# Antibody mutations against acetyl-coenzyme A synthetase

The target is acetyl-coenzyme A synthetase from Mycolicibacterium.

Target sequence (residues cited without a prefix): MSALLTAHWNTVTGALWVKCTSSGDVIADVNGVVDELGAYAALTSAGFSRRANWLIVPGAPHLRSLDVTRTA

Starting antibody Fv (H: for heavy, L: for light, each numbered sequentially): VH: QVQLQQSGPGLVKPSQTLSLTCGISGDSIDSTDATWNWLRQSPSRGLEWLGRTYYISKWRNDYAVSMKSRITINPDTSRNQFSLQLNSVTPEDTAVYYCARYDFEDSPSTKGTSQVWGRGTLVTVSS VL: QSVLTQPPSASGTPGQRVTISCSGSSSNIGSSVVNWYQQVPGKPPKLLIYYTNKRPSGVSDRFSGSKSGTSASLAISGLQSEDEADYYCEAQDSSTRSSVFGGGTKLTVL

Here is the predicted structure of the unmutated complex.
Amino acid sequence: MSALLTAHWNTVTGALWVKCTSSGDVIADVNGVVDELGAYAALTSAGFSRRANWLIVPGAPHLRSLDVTRTA
Amino acid sequence: QVQLQQSGPGLVKPSQTLSLTCGISGDSIDSTDATWNWLRQSPSRGLEWLGRTYYISKWRNDYAVSMKSRITINPDTSRNQFSLQLNSVTPEDTAVYYCARYDFEDSPSTKGTSQVWGRGTLVTVSS
Amino acid sequence: QSVLTQPPSASGTPGQRVTISCSGSSSNIGSSVVNWYQQVPGKPPKLLIYYTNKRPSGVSDRFSGSKSGTSASLAISGLQSEDEADYYCEAQDSSTRSSVFGGGTKLTVL
């Protein structure tokens, strides 16, 4: 099974990053992401695919989380 | 590290206002990587989130829909604390009340999430 | 009652694997990552799992979380007597900006 990868997006700062869930290593880091369309585009351009929409985070109205995989 | 210290009376009469305070040490209440929450727990209702206050560009509040008409949560930056006021209490408001700091993965360099909870304050609403 | 639905109790014997379910809706679990809490009597809840499947520092890798659709699950492998506690799930509700909790599951180690 492939390692789990999690995309994170701070909708206030515009930071978007992808971490390997098991190691915590950052494997992509994008700035200036201002809206949801741009967030999906940033993931695609960085070589990641998703099967769901961004998820909200309990207690953090400005944060989003999304499981992703590397594009084949 | 961050600690939360709760204070307030443990006995309140019906129709009065319940008032609690949560003091913060080891962090600032205007930290942009945290939200400051009030919750409660009782045998009949379990664990309930009541509301939060936080600073993102400006002070903001979110309140549970069931509590909106009776609840106020205020930050106090000069004392580094936040308060809960719940108006018009009934015996159904008897519960252990908690304050909690939720912390987040808000940047690439952040190494996980933590939470800090106060010890709880039993508030009994009775004549 | 609680917004999220959990079984009121669960049980297992030492060494076994136990799962605790948490059922919600598209407005909460379906649009939110999920937190799990462990609570022993007389103490506040302790964060056990965050972002659905991550563990805070100091939490054993015997605890794992997952979700599918509008349901989430906490799994405890290698069950130990100290795992006897109440367990709660939490999600954010997208329509109200509210945190919502399950009713709790009392885990008994037999």

Every structure and binding effect described here is a computed prediction, not a measurement.

## Around the target's Leu55 to Pro61 loop

Does the variant with H:Phe104Leu and L:Ala91Leu gain or lose affinity relative to the starting design, our first baseline?

It is predicted to lose a great deal, so the baseline stays. In CDR-H3, H:Phe104 rests against target Gly59, Ala60 and Leu63, while L:Ala91 in CDR-L3 only grazes Pro58. The variant cannot be placed reliably on the target. Losing the aromatic ring or crowding Pro58 could be responsible, but the pair does not reveal which.

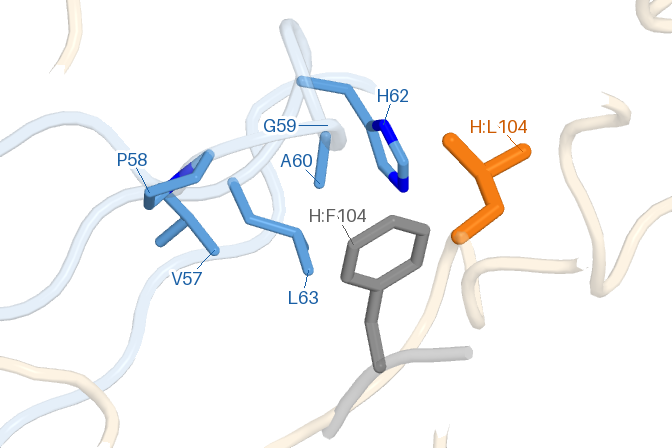
H:Phe104Leu is overlaid on the earlier pose near target Gly59, Ala60 and Leu63, with the old side chain gray, the new one orange and target residues blue. Only one of the repeated predictions is pictured each time, with dashes for its possible hydrogen bonds; a bond that most other predictions lack is treated as absent in the text.

What do L:Tyr51Asn and L:Ser99Tyr do to affinity?

They lower predicted affinity sharply and are dropped. L:Tyr51 in CDR-L2 covers target His8, Val57 and Ser65, and L:Ser99 in CDR-L3 brushes Pro58 and Gly59. No dependable complex emerges for the variant. Asparagine may be too small to cover that patch, or the new tyrosine too large to fit beside the loop.

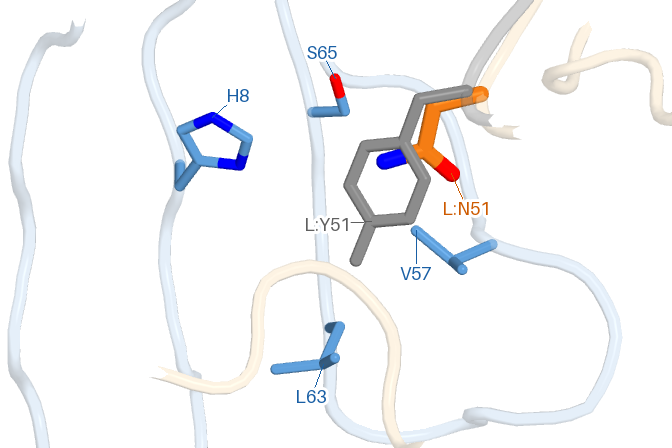
L:Tyr51Asn is overlaid on the earlier pose near target His8, Val57 and Ser65.

With L:Ser32Gln and L:Glu90Trp, does the antibody bind more tightly or more loosely than the baseline?

Far more loosely, by prediction, and neither is kept. L:Ser32 in CDR-L1 hydrogen-bonds to the backbone of target Ile56, and L:Glu90 in CDR-L3 lies against Pro58. Both replacements are larger and might crowd the loop, but the variant's placement is too uncertain to tell.

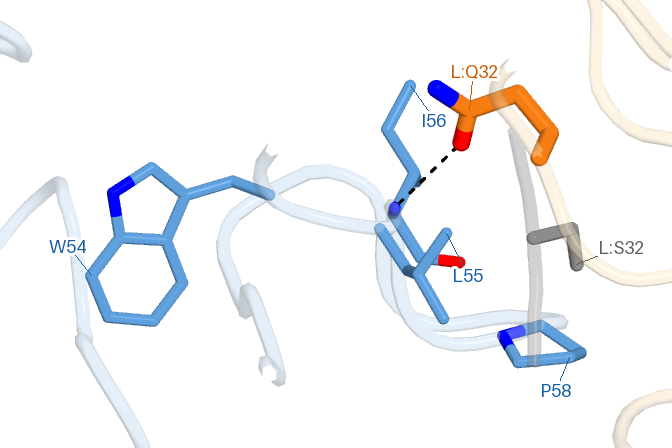
L:Ser32Gln appears with target Trp54, Leu55, Ile56 and Pro58.

Does the L:Val33Pro variant gain or lose affinity?

It loses heavily in the prediction and is discarded. L:Val33 in CDR-L1 touches target Leu55 and Val57 and shares a backbone-to-backbone hydrogen bond with Ile56. With proline, no clear binding mode appears. Proline lacks an amide hydrogen and restricts the main chain, so it plausibly disrupts this pairing.

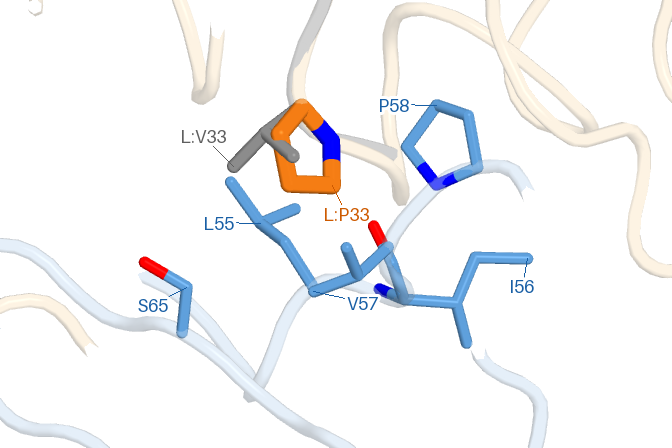
L:Val33Pro is overlaid on the earlier pose near target Leu55, Ile56 and Val57.

## CDR-H3 and the target's strands

What do H:Thr110Leu and L:Gly30Trp do to affinity?

They greatly lower computed affinity, and the baseline stands. H:Thr110 in CDR-H3 hydrogen-bonds through its backbone to target Lys19, whereas leucine makes no lasting contact. The backbone bond from H:Asp106 to Asn10 also disappears. In CDR-L1, tryptophan merely skims Leu55, as glycine does. The lost bonds suggest that CDR-H3 shifts, though neither mutation can be blamed alone.

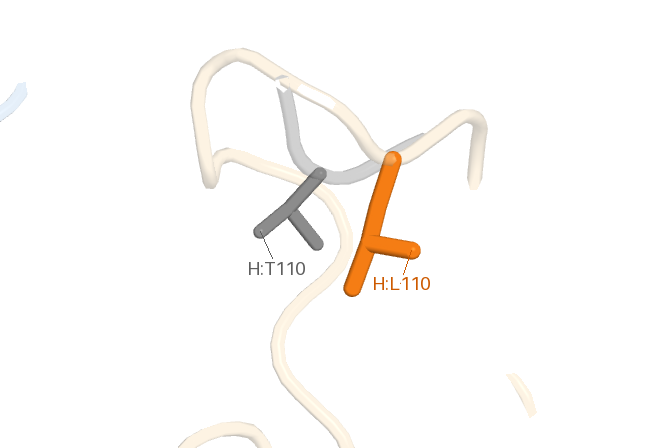
H:Thr110Leu appears with no target residue close enough to be drawn.

Does H:Phe104Tyr make binding tighter or looser?

Neither: predicted binding is about the same, and phenylalanine stays. Tyrosine keeps the contacts with target Ala60 and Leu63 and trades Gly59 for His62. This patch seems to accept either aromatic ring, with no evident benefit from the hydroxyl.

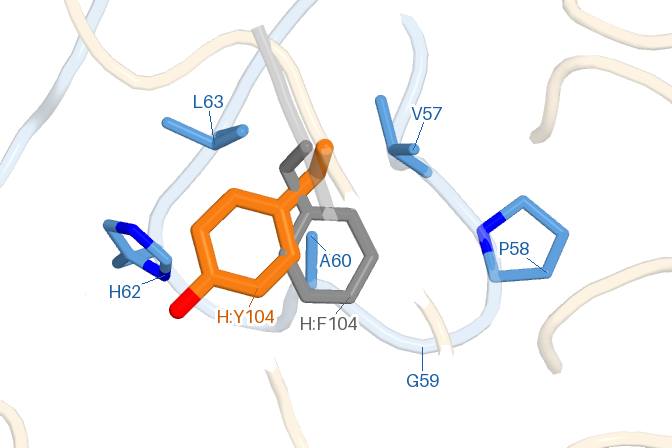
H:Phe104Tyr appears with target Gly59, Ala60, His62 and Leu63.

## The light-chain loops

Does the variant with L:Val33Ile and L:Arg97Gly gain or lose affinity?

It suffers a large predicted loss and is set aside. In the baseline, L:Val33 sits against target Leu55 and Val57, and L:Arg97 in CDR-L3 leans on Pro61. The variant has no trustworthy placement. Isoleucine's extra carbon could strain the backbone pairing with Ile56, or glycine could give up the Pro61 contact and loosen CDR-L3.

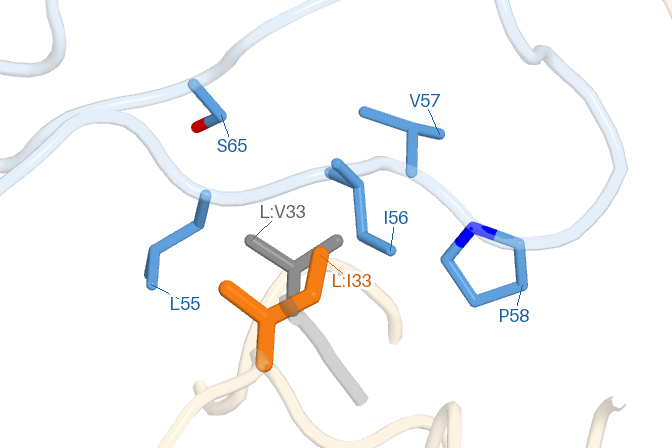
L:Val33Ile is overlaid on the earlier pose near target Leu55, Ile56 and Val57.

What does L:Lys54Gln do to affinity?

It raises predicted affinity, and this variant becomes the baseline. L:Lys54 in CDR-L2 rests on target Thr21. Glutamine preserves that contact and adds a hydrogen bond to Thr6, on a strand. Its neutral amide can both donate and accept hydrogen bonds, which suits a threonine partner and probably explains the gain.

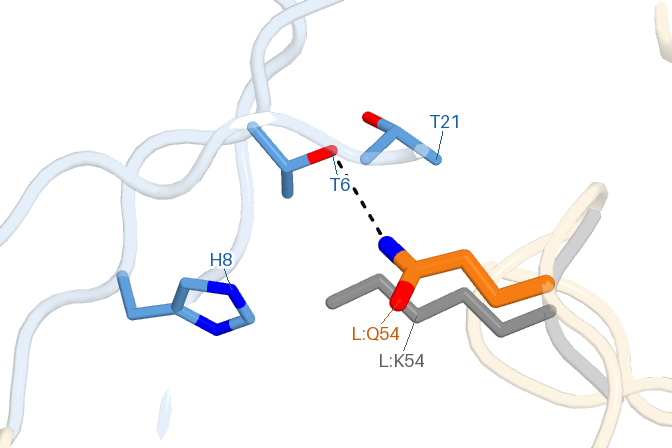
L:Lys54Gln appears with target Thr6, His8 and Thr21.

With H:Tyr102Ser and L:Ser32Glu, is binding tighter or looser than in the new baseline?

It is modelled as much looser, so both are dropped. H:Tyr102 in CDR-H3 lies against target Gly59, while L:Ser32 touches Ile56 and bonds to its backbone. The variant's contacts cannot be assigned with confidence. Removing the ring may leave a gap, and glutamate may be too long to replace serine's close bond.

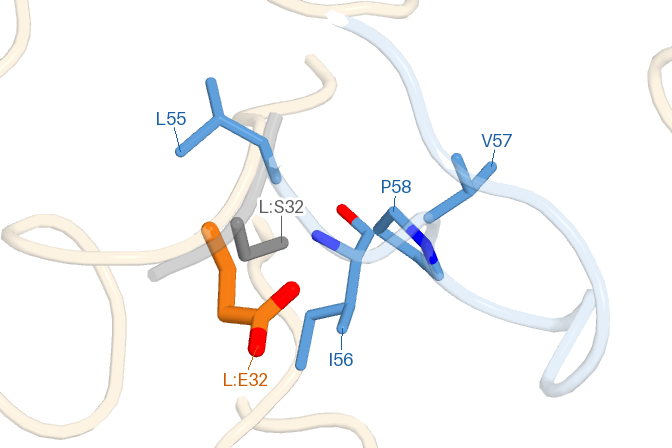
L:Ser32Glu is overlaid on the earlier pose near target Leu55 through Pro58.

Does the variant with L:Val33Asp and L:Gln92Glu gain or lose affinity?

It gains predicted affinity, and both mutations join L:Lys54Gln in the baseline. L:Asp33 keeps the backbone pairing with target Ile56 and the Leu55 contact, exchanges Val57 for Pro58, and adds a hydrogen bond to Ser65. In CDR-L3, L:Glu92 retains glutamine's Ile56 contact and its bond to the Gly59 backbone, but leaves Pro58.

Elsewhere, H:Arg52 gains contact with Pro61, L:Asn35 with Pro58 and L:Tyr51 with Ser65, while L:Ser32 stops packing against Ile56. A carboxylate is a good partner for a serine hydroxyl, making the Ser65 bond a plausible cause, but the credit belongs to the pair.

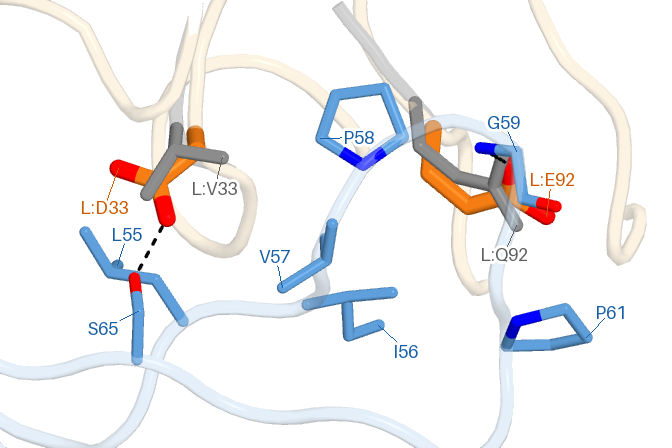
L:Val33Asp and L:Gln92Glu appear with target Ile56, Pro58, Gly59 and Ser65.

## Around target Ile56 and Gly59

What does L:Glu92Arg do to affinity?

It lowers expected affinity steeply, so glutamate stays. L:Glu92 touches target Ile56 and bonds to the Gly59 backbone; with arginine, the antibody finds no convincing position. Since neutral glutamine and acidic glutamate both fit, arginine's greater length or positive charge is the likely obstacle.

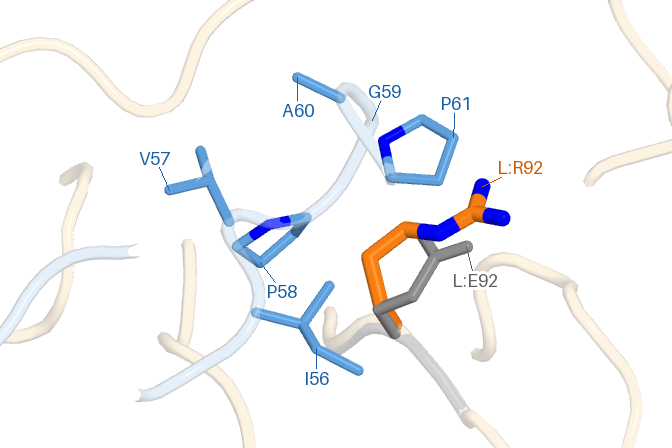
L:Glu92Arg is overlaid on the earlier pose near target Ile56, Pro58 and Gly59.

Do H:Glu105Pro and L:Glu92Asp make binding tighter or looser?

Far looser in the prediction, and neither is carried forward. H:Glu105 in CDR-H3 forms a salt bridge with target Lys19, whereas proline only grazes Trp17 and Leu63. L:Asp92 touches Ile56 and Pro58 but lacks the Gly59 bond. H:Phe104 also trades Val57 and Gly59 for His62, and L:Tyr51 loses Ser65. Each mutation removes a polar link, so both may contribute.

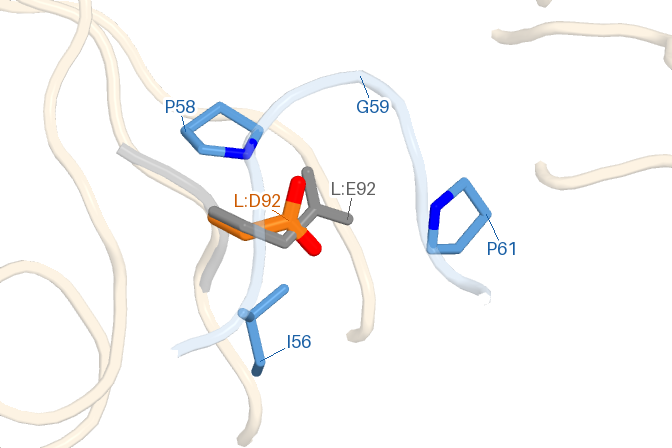
L:Glu92Asp appears with target Ile56, Pro58, Gly59 and Pro61.

Does the current baseline gain or lose affinity with H:Phe104Tyr?

Neither gain nor loss is predicted, and phenylalanine again stays. Here it touches target Val57, Gly59, Ala60 and Leu63, while tyrosine touches Ala60, His62 and Leu63. The exchange appears roughly even in both backgrounds.

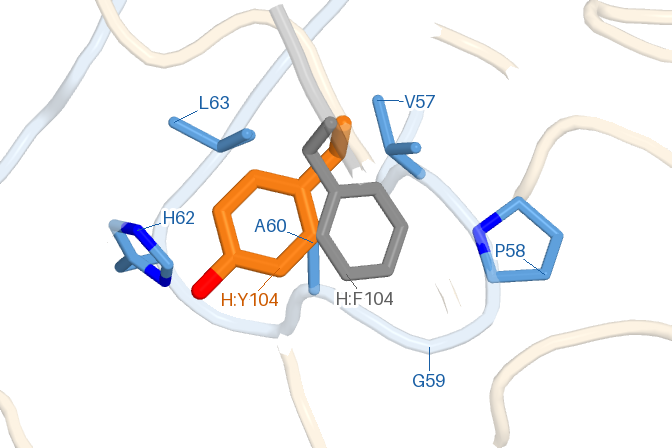
H:Phe104Tyr appears with target Val57, Gly59, Ala60, His62 and Leu63.

What do L:Ser32Tyr and L:Ser94Gln do to affinity?

They cut computed affinity severely and are discarded. L:Ser32 bonds to the backbone of target Ile56, a residue that L:Ser94 in CDR-L3 scarcely reaches. The variant yields no reliable complex. Each larger replacement for L:Ser32 has fared badly, which suggests limited room, although each comes with a second mutation.

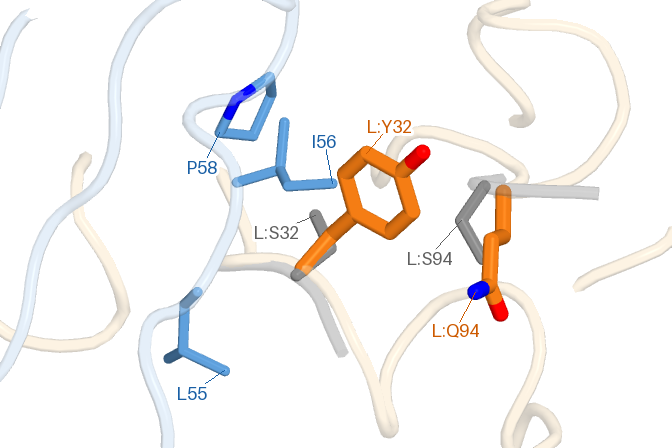
L:Ser32Tyr and L:Ser94Gln appear with target Leu55, Ile56 and Pro58.

With L:Glu92Asp alone, is binding tighter or looser?

It is predicted to be looser, so the baseline holds. Aspartate keeps the contact with target Ile56 and adds Pro58, but loses the Gly59 backbone bond. Its charge matches glutamate's, so the shorter reach is the probable cause. The loss is smaller than with H:Glu105Pro included, implying that the proline adds its own cost.

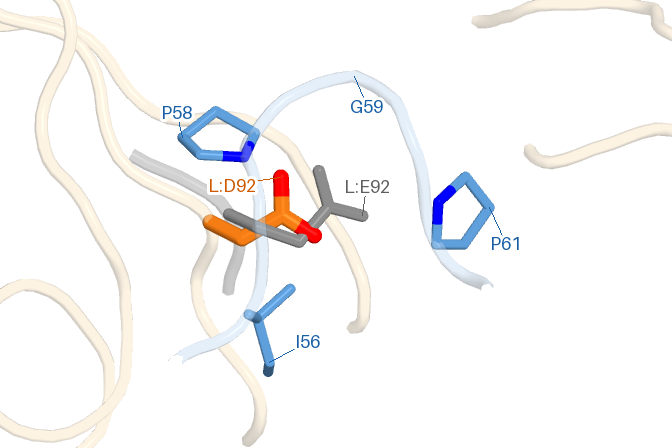
L:Glu92Asp appears beside target Ile56, Pro58, Gly59 and Pro61.

## The whole interface

The best design carries L:Val33Asp, L:Lys54Gln and L:Gln92Glu. It is predicted to bind better than the start, with a confidently modelled interface.

Final design: VH: QVQLQQSGPGLVKPSQTLSLTCGISGDSIDSTDATWNWLRQSPSRGLEWLGRTYYISKWRNDYAVSMKSRITINPDTSRNQFSLQLNSVTPEDTAVYYCARYDFEDSPSTKGTSQVWGRGTLVTVSS VL: QSVLTQPPSASGTPGQRVTISCSGSSSNIGSSDVNWYQQVPGKPPKLLIYYTNQRPSGVSDRFSGSKSGTSASLAISGLQSEDEADYYCEAEDSSTRSSVFGGGTKLTVL

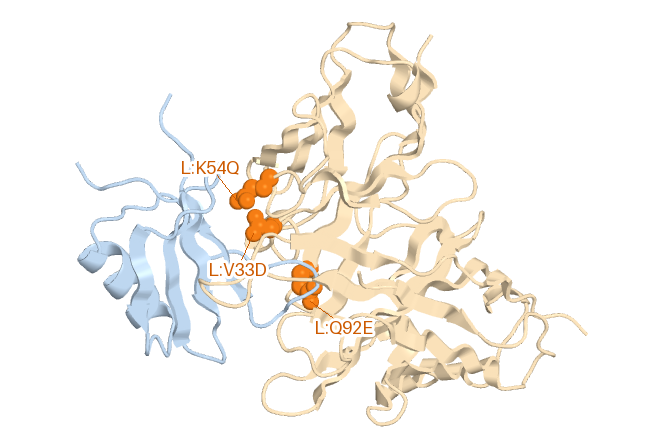
The final complex shows the target in pale blue and the binder in pale orange, with side chains that differ from the start as orange spheres.

The predictions favor a binder that hydrogen-bonds to the backbone of the target's Leu55 to Pro61 loop. L:Ser31, L:Ser32 and L:Asp33 hold Ile56, while H:Thr35 and L:Glu92 hold Gly59. Position L:92 appears to need the reach of glutamate or glutamine, and H:104 accepts phenylalanine or tyrosine. The rings of H:Tyr54, H:Tyr102 and L:Tyr51 supply further packing, though none is tested alone.

On the target's strands, the predictions favor polar partners: glutamine at L:54 for Thr6, glutamate at H:105 for Lys19, and aspartate at L:33 for Ser65, the last introduced together with L:Gln92Glu. They disfavor proline at L:33 and aspartate or arginine at L:92. Less certainly, because the evidence comes from paired mutations, they disfavor enlarging L:Ser32, removing interface aromatic rings, and disturbing the links from CDR-H3 to target Asn10 and Lys19.